Client: The target is a lysozyme from Lachnospiraceae, possibly just one domain of it.

Target sequence: MIDVRRAVIKLDGFAEDDAEDIRRCLMTLYSVRVGEQPLDRDFGIDNSFLDRPVNIAKNLFALEVIEKTKKYEKRAEVDKVEYEFQKTGQMIPIIYLKKRGDEA

Starting nanobody sequence: QVQLVESGGGVVQPGRSLRLSCAASGSVSSLKIMGWYRQAPGKQRELVASIVIAISQTNYADSVKGRFTISRDNSKNTMYLQMNSLKPEDTAVYYCYALDPYGFRGGDVTGSSYWGQGTQVTVSS

The two are predicted to dock like this:
């Protein structure tokens, strides 16, 4: 089972001031469940699929992280999502982010 | 709607290679995940390989890691499974699979899933 609350955030290619601010924003985004933020019910991660079979859950979690990061943190884009398996059967996601490619 | 058409299956000797293709047509821009499942006689259908399209991130079943490679040609909306060092245990019907998890407003987490007709792969000496 994916332990979203213990997700690790790895930033690459950011200035130090930006990196700290982006990390803080992303930690908040990834730790909130969808529907828990009264001012924006879409903010956060939808956990409804995380008890699915492991390879399906990994794909759906990666997709959710990609879409929410795109929506709520415009300075970053997800590069990859890896997982560290725990003896308990839990997985800790490791989310790698890079500077968003400029669309301009 | 999305249609998936597999090709490339066949009968081969152990140690040889095959390349499966899956051509996707229709509303393909909505697809988020694609992959390959297989079903051997008397066994449950199992995930072989998958790709998260937006970041080209691949996942593999342990039994095929290092031997199989999933890839995708965005310009042709075609997904491939390169199967090297084939073993008799790889004998199965292989199915192309695609998912738009948000296609019906996310109300069904199995969502809009699409399956190909299947292509037989037989590895025998």
């Amino acid at each position: 089972m994916i332990d979203v609350r213990r997700a690790v955030i790895k930033l690459d290619g950011f200035a130090e001031d930006d990196a700290e601010d982006i990390r803080r924003c992303l930690m908040t985004l990834y730790s909130v469940r969808v529907g828990e933020q009264p001012l924006d019910r879409d903010f956060g991660i939808d956990n409804s699929f995380l008890d699915r079979p492991v390879n399906i859950a990994k794909n759906l979690f990666a997709l959710e992280v990609i879409e929410k990061t795109k929506k709520y943190e415009k300075r970053a884009e997800v590069d990859k999502v890896e997982y560290e398996f725990q003896k308990t059967g839990q997985m800790i996601p490791i989310i790698y982010l890079k500077k968003r490619g400029d669309e301009a | 709607q999305v249609q998936l058409v597999e090709s490339g299956g066949g009968v081969v000797q152990p140690g040889r290679s095959l390349r499966l293709s899956c051509a996707a047509s229709g509303s393909v821009s909505s697809l988020k995940i694609m992959g390959w499942y297989r079903q051997a006689p008397g066994k449950q259908r199992e995930l072989v390989a998958s790709i998260v399209i937006a970041i080209s991130q691949t996942n593999y079943a342990d039994s095929v890691k290092g031997r199989f490679t999933i890839s995708r040609d965005n310009s042709k909306n075609t997904m491939y499974l390169q199967m090297n060092s084939l073993k008799p245990e790889d004998t199965a019907v292989y199915y192309c699979y695609a998912l738009d998890p948000y296609g019906f407003r996310g109300g069904d987490v199995t969502g809009s899933s699409y399956w190909g007709q299947g292509t037989q792969v037989t590895v025998s000496s």

Consultant: Every structure and binding outcome here is a prediction from a modeled complex, not a measurement.

Client: Numbering sequentially along each chain, what does S50A+P101L do to the nanobody? Its Ser50, in CDR2, hydrogen-bonds to target Asn59, and Pro101, in CDR3, rests against target Leu63.

Consultant: The pair is predicted to be tolerated, with no clear gain, so the starting design remains the parent. Ala50 only grazes target Asn59, while Leu101 keeps the Leu63 contact. Binder Phe104 and Arg105 pick up contacts with target Asp46 and Asp42, respectively. The serine's hydrogen bond seems dispensable, although those gains could mask its loss.

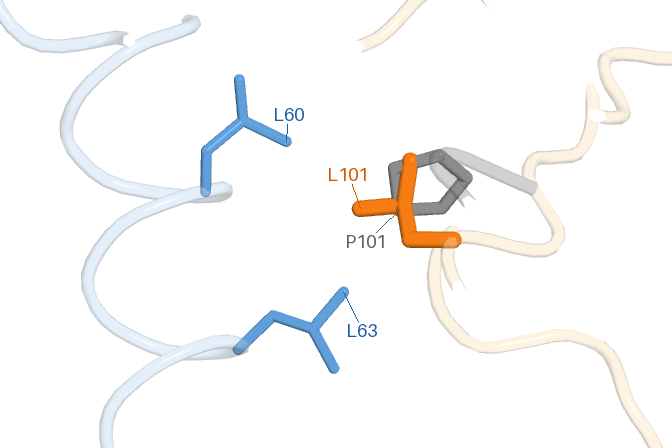
P101L beside target Leu60 and Leu63, with the old side chain gray, the new one orange and target residues blue. Only one of the repeated predictions is pictured each time, with dashes for its possible hydrogen bonds; the text follows the consensus of the predictions, so the two can differ.

Client: What about Q57F? Gln57, in CDR2, lies against target Lys80 and Val81 and hydrogen-bonds to the Val81 backbone.

Consultant: It is predicted to impair binding, and the mutant has no reliable placement on the target. Phenylalanine cannot hydrogen-bond to that strand's backbone, which probably costs an anchor.

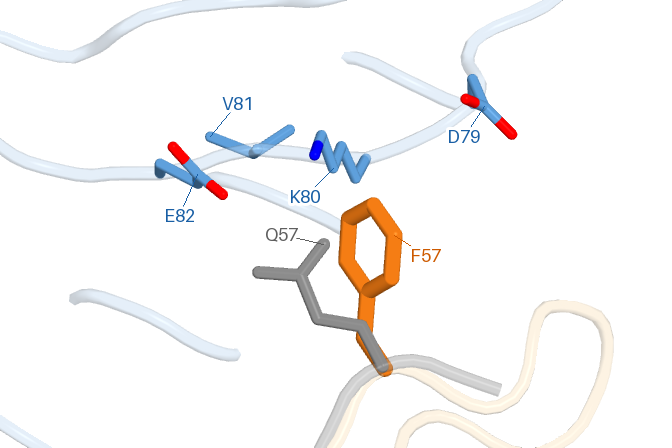
Q57F overlaid on the parent's pose, near target Asp79, Lys80, Val81 and Glu82.

Client: Ile55, in the same loop, touches target Ile66 and Lys80. How does I55Y fare?

Consultant: That replacement is computed to be unfavorable, leaving the binding mode uncertain. Isoleucine meets both a helix and a strand of the target here, and a long aromatic side chain may fit that junction poorly.

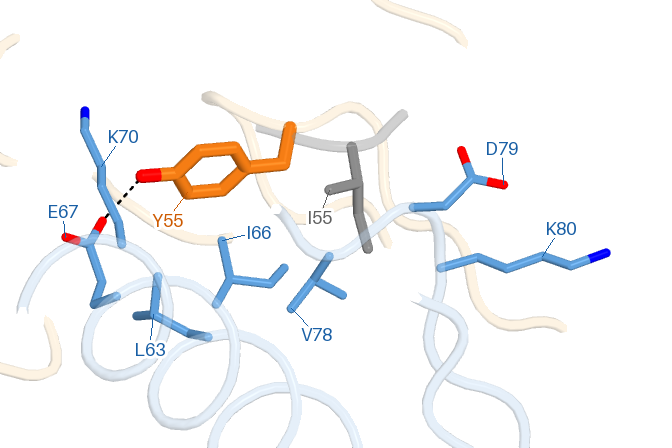
I55Y with target residues including Ile66, Val78, Asp79 and Lys80.

Client: And L99W+P101M, both in CDR3? Leu99 only brushes target Leu60, and Pro101 sits on Leu63.

Consultant: Together they are predicted to leave binding about the same, and neither is kept. Trp99 makes fuller contact with Leu60, Met101 still covers Leu63, and binder Phe104 reaches target Asp46. Extra hydrophobic bulk at these positions apparently buys little.

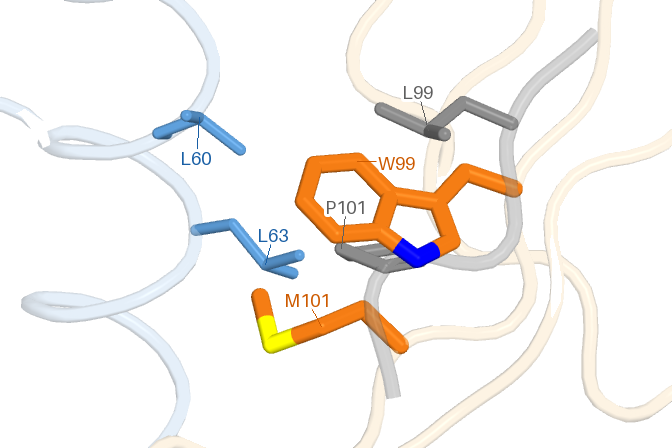
L99W+P101M next to target Leu60 and Leu63.

Client: Binder Ser50 and binder Asn59, both in CDR2, each hydrogen-bond to the target's Asn59. What happens with S50Y+N59D?

Consultant: The combination is predicted to be damaging, and no dependable pose emerges. Tyrosine may crowd the target's asparagine, while aspartate removes a hydrogen-bond donor and adds a charge. Either replacement, or both, could be responsible.

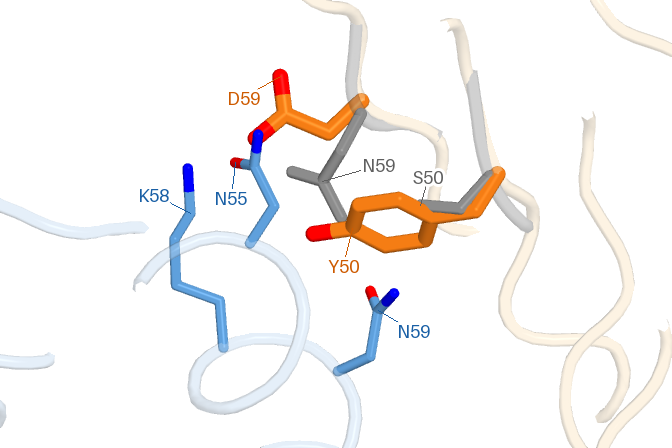
S50Y+N59D overlaid on the parent's pose, near target Asn55, Lys58 and Asn59.

Client: What does I55T do where the isoleucine meets target Ile66 and Lys80?

Consultant: Threonine is predicted to impair binding, with the complex left poorly defined. It is branched like isoleucine but shorter and more polar, so it probably offers too little nonpolar surface to Ile66.

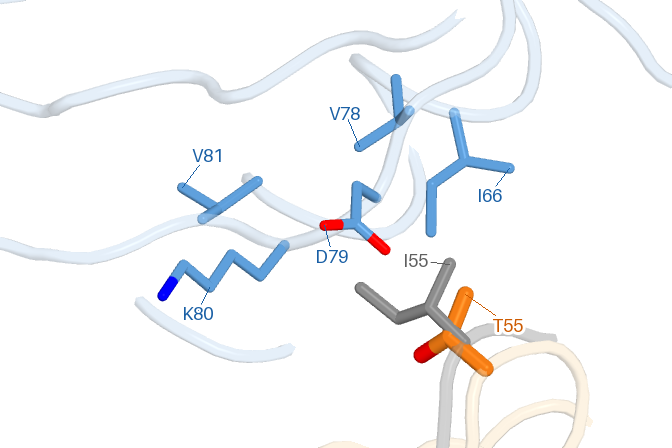
I55T overlaid on the parent's pose, near target Ile66 and the strand from Val78 to Val81.

Client: How about L99A+V109S in CDR3? Leu99 has its faint contact with target Leu60, and Val109 leans on target Arg52.

Consultant: This mutant is predicted to improve binding and becomes the parent. Neither new residue touches the target steadily, but the pose shifts. Binder Leu47 gains target Ile56, binder Ile55 gains Val78, and binder Tyr60 forms a backbone hydrogen bond with target Asn55, while binder Lys32 loses its packing on Leu63. Smaller side chains may let the nanobody settle differently, though neither replacement can be credited alone.

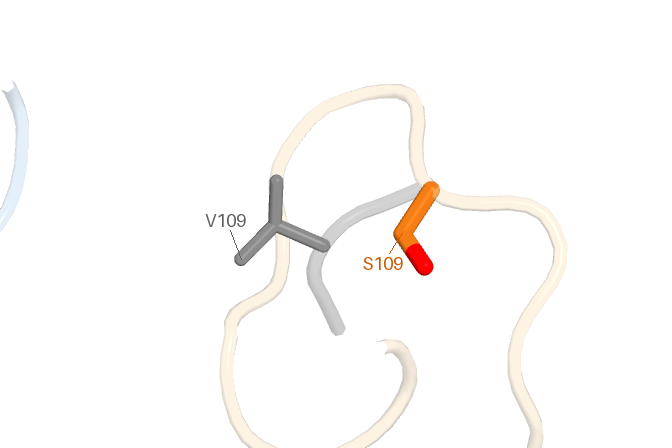
V109S, with the old binder overlaid on the new pose and no target residue close enough to draw.

Client: In this parent, Ile33 of CDR1 lies across target Asn59 and Leu63. What is the prediction for I33E?

Consultant: It is computed to be strongly unfavorable, with no trustworthy pose. Glutamate would put a charge against the nonpolar Leu63, probably paying to shed water without a compensating partner.

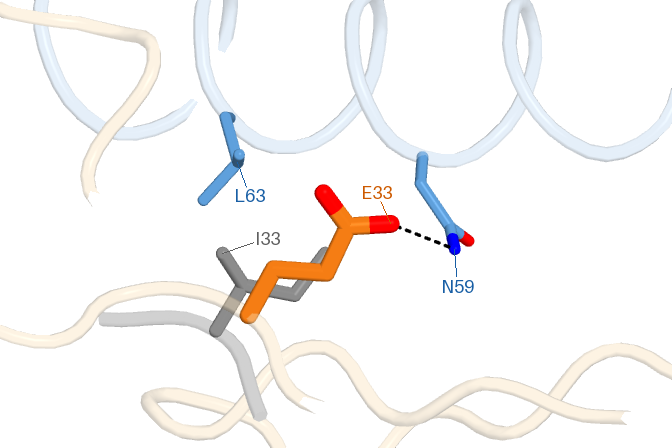
I33E facing target Asn59 and Leu63.

Client: Arg105, in CDR3, forms salt bridges with target Asp46 and Glu64 and rests on Phe49. What about R105Y?

Consultant: Tyrosine is predicted to be very damaging, and the docking becomes uncertain. A ring could in principle pack against Phe49, but it has no positive charge for the two acids, which is the likely problem.

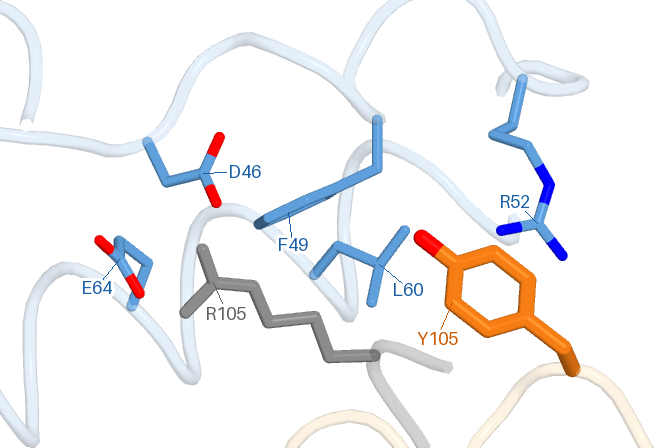
R105Y overlaid on the parent's pose, near target Asp46, Phe49, Arg52, Leu60 and Glu64.

Client: Binder Ile55 now contacts target Ile66, Val78, Asp79 and Lys80. How does I55W do?

Consultant: It is predicted to impair binding severely, and no convincing complex forms. With tyrosine and threonine also unfavorable, this site seems to need something close to isoleucine in both size and nonpolar character.

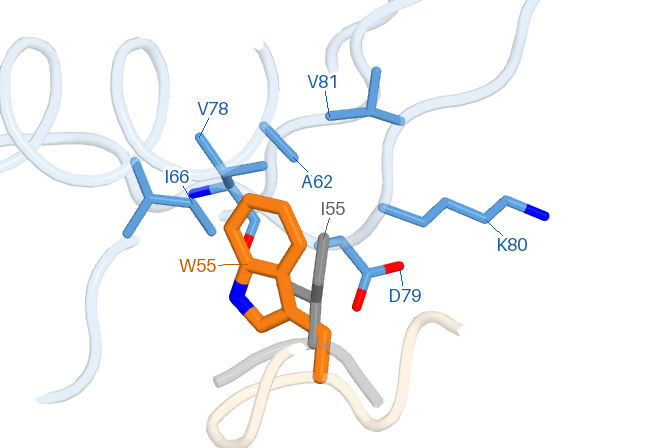
I55W overlaid on the parent's pose, near target Ala62, Ile66 and Val78 through Val81.

Client: And R105M, at the arginine that touches target Asp46, Glu64 and Phe49?

Consultant: This is computed to be highly unfavorable, without a settled pose. Methionine is long and flexible like arginine but uncharged. Together with the tyrosine result, that suggests packing cannot stand in for the salt bridges.

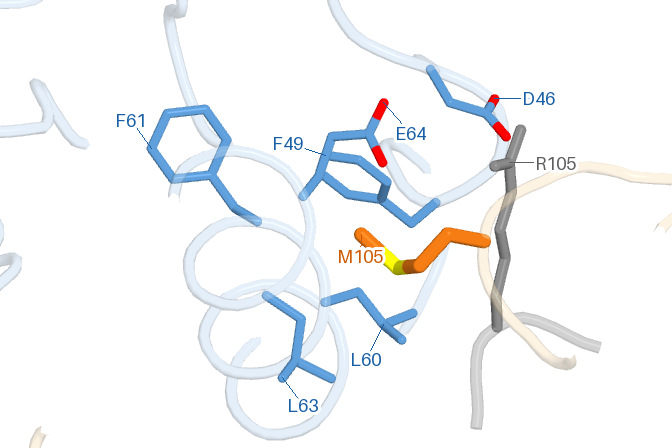
R105M among target residues including Asp46, Phe49, Leu60 and Glu64.

Client: Val52, in CDR2, makes only light contact with target Asn59, Ala62, Leu63 and Ile66. What does V52A do?

Consultant: Alanine is predicted to be severely damaging, and the mutant cannot be placed with confidence. Light as its contacts are, valine probably fills space over this helix, and removing two methyl groups may leave a gap.

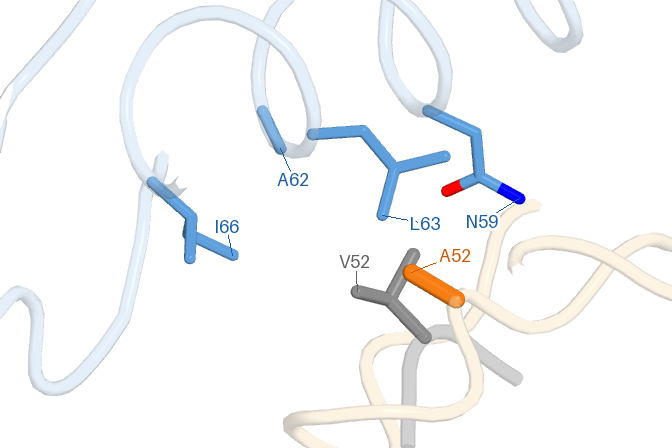
V52A opposite target Asn59, Ala62, Leu63 and Ile66.

Client: What about S50R, replacing the serine that hydrogen-bonds to target Asn59?

Consultant: It is predicted to impair binding greatly, with no reliable pose. Arginine is far larger and would bring positive charge near target Lys58. Since alanine is tolerated in an earlier pair, crowding or repulsion seems likelier than the lost hydrogen bond.

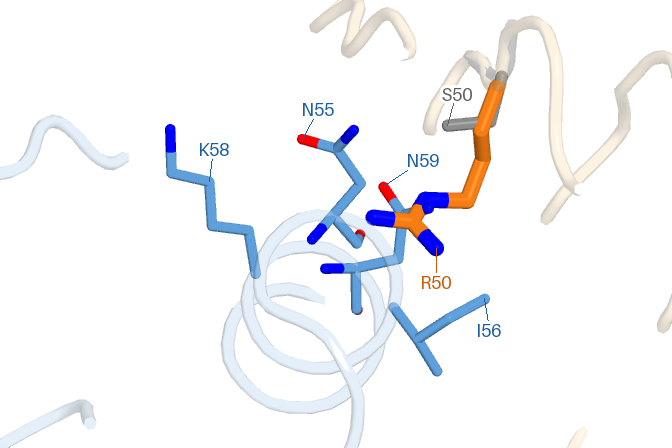
S50R overlaid on the parent's pose, near target Asn55, Ile56, Lys58 and Asn59.

Client: How does V52I fare, given the valine's slight contacts with target Asn59, Ala62, Leu63 and Ile66?

Consultant: Isoleucine is predicted to be advantageous, and it joins L99A+V109S in the parent. Ile52 packs properly against Leu63, although binder Ile55 loses Val78 and binder Tyr60 loses its hydrogen bond to target Asn55. One more carbon apparently fills the space better, which fits the alanine result.

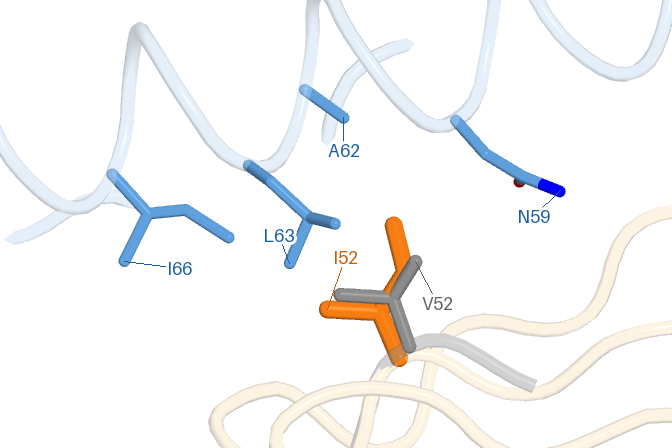
V52I opposite target Asn59, Ala62, Leu63 and Ile66.

Client: Binder Ile55 now touches target Ile66 and Asp79, while Arg105 pairs with target Glu64 and lies near the like-charged Lys68. What about I55M+R105K?

Consultant: The pair is computed to be strongly unfavorable, and its binding mode is unresolved. Both replacements are chemically mild, but methionine lacks isoleucine's branching, and lysine keeps the charge without arginine's broad hydrogen-bonding group. Shape may matter at either site, and this mutant cannot tell us which.

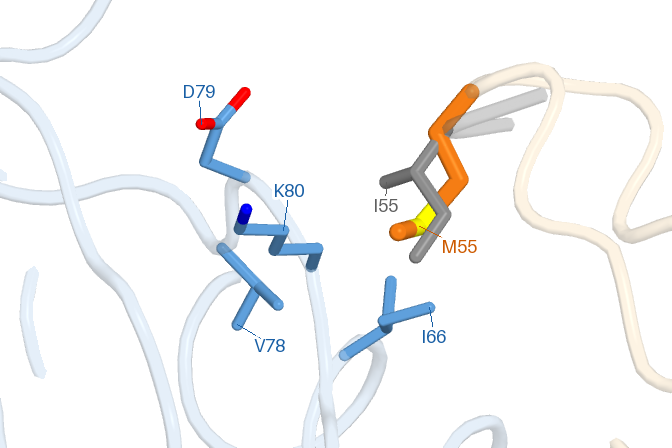
I55M overlaid on the parent's pose, near target Ile66, Val78, Asp79 and Lys80.

Client: In the present parent, Pro101 just grazes target Glu67. What happens with P101K?

Consultant: It is predicted to improve binding greatly and is carried forward. Lys101 lies along Leu63 and Glu67 and forms salt bridges with both Glu64 and Glu67. Binder Phe104 moves from Leu63 to target Ile56 and Asn59, and binder Leu47 trades packing on target Asn55 for a backbone hydrogen bond. Lysine likely suits this spot because its carbon chain covers the leucine while its charged tip reaches the acids. Leucine and methionine, in earlier pairs, offer only the packing.

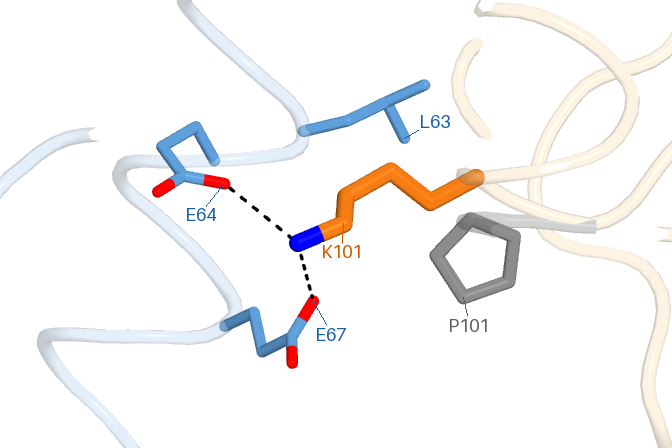
P101K with target Leu63, Glu64 and Glu67.

Client: Lys32, in CDR1, now makes only marginal contact with target Leu63. What about K32A?

Consultant: That is predicted to be tolerated, with no real change, so the parent keeps its lysine. Ala32 brushes Leu63 too, while binder Ile55 regains Val78 and Lys101 adds packing against Glu64. Lys32 has a salt bridge with target Glu67 in the starting design, but seems to contribute little in this pose.

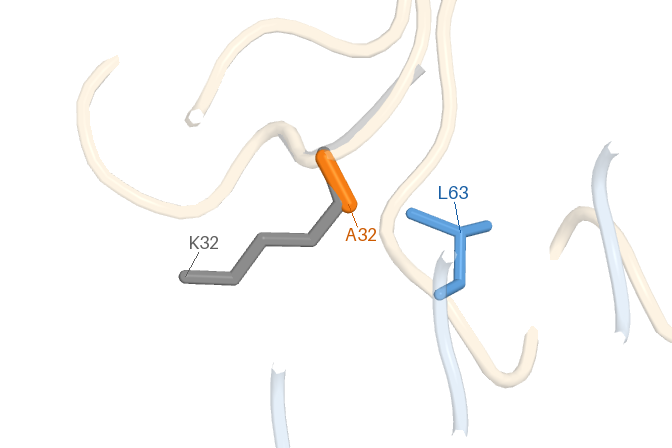
K32A beside target Leu63.

Client: And S50L+I52K? Ser50 still hydrogen-bonds to target Asn59, and Ile52 sits against Leu63.

Consultant: This mutant is predicted to be highly damaging, with no credible pose, and is not kept. Leucine may be too large for position 50, and lysine would put a charge on a mostly nonpolar patch. Their effects cannot be separated.

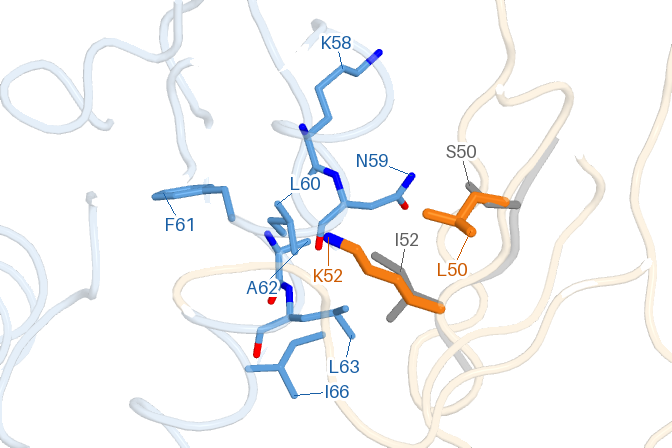
S50L+I52K overlaid on the parent's pose, along the target helix including Lys58, Asn59, Leu63 and Ile66.

Client: Which design comes out best overall?

Consultant: The one carrying V52I+L99A+P101K+V109S. It is predicted to bind far better than the starting nanobody, and its interface is modeled with confidence.

Final sequence: QVQLVESGGGVVQPGRSLRLSCAASGSVSSLKIMGWYRQAPGKQRELVASIIIAISQTNYADSVKGRFTISRDNSKNTMYLQMNSLKPEDTAVYYCYAADKYGFRGGDSTGSSYWGQGTQVTVSS

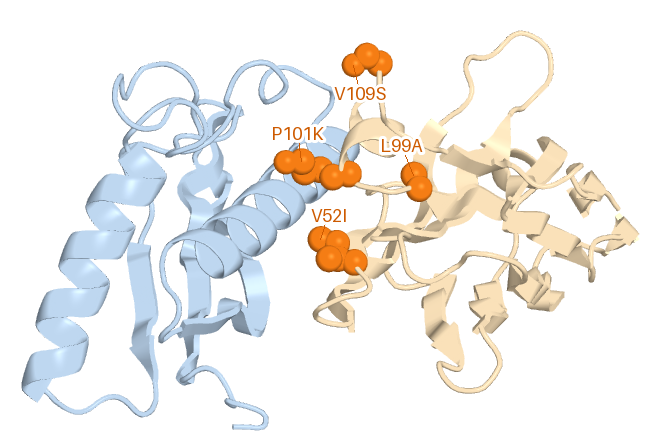
The whole final complex, with the target pale blue, the binder pale orange and side chains that differ from the start as orange spheres.

Client: What does this target want from a binder?

Consultant: The predictions favor snug nonpolar packing along the target helix from Asn55 to Glu67, with positive charges reaching the nearby acids. Binder Ile33 and Ile52 cover target Leu63, Ile55 meets Ile66 and Asp79, and Phe104 lies over Ile56, Asn59 and Leu60. Lysine at 101 pairs with target Glu64 and Glu67. Arginine at 105 pairs with Asp46 in the final model, packs against Phe49 and Leu60, and makes a backbone hydrogen bond with Arg52.

Polar contacts complete the interface. Binder Gln57 hydrogen-bonds to the backbone of target Val81, and binder Ser50 and Asn59 both engage target Asn59. Position 50 seems to need a small side chain above all, and small residues at 99 and 109 are favored as a pair.

The predictions argue against a negative charge at 33, bulk at 50, shrinking 52, aromatic or small polar residues at 55, phenylalanine at 57, and an uncharged residue at 105.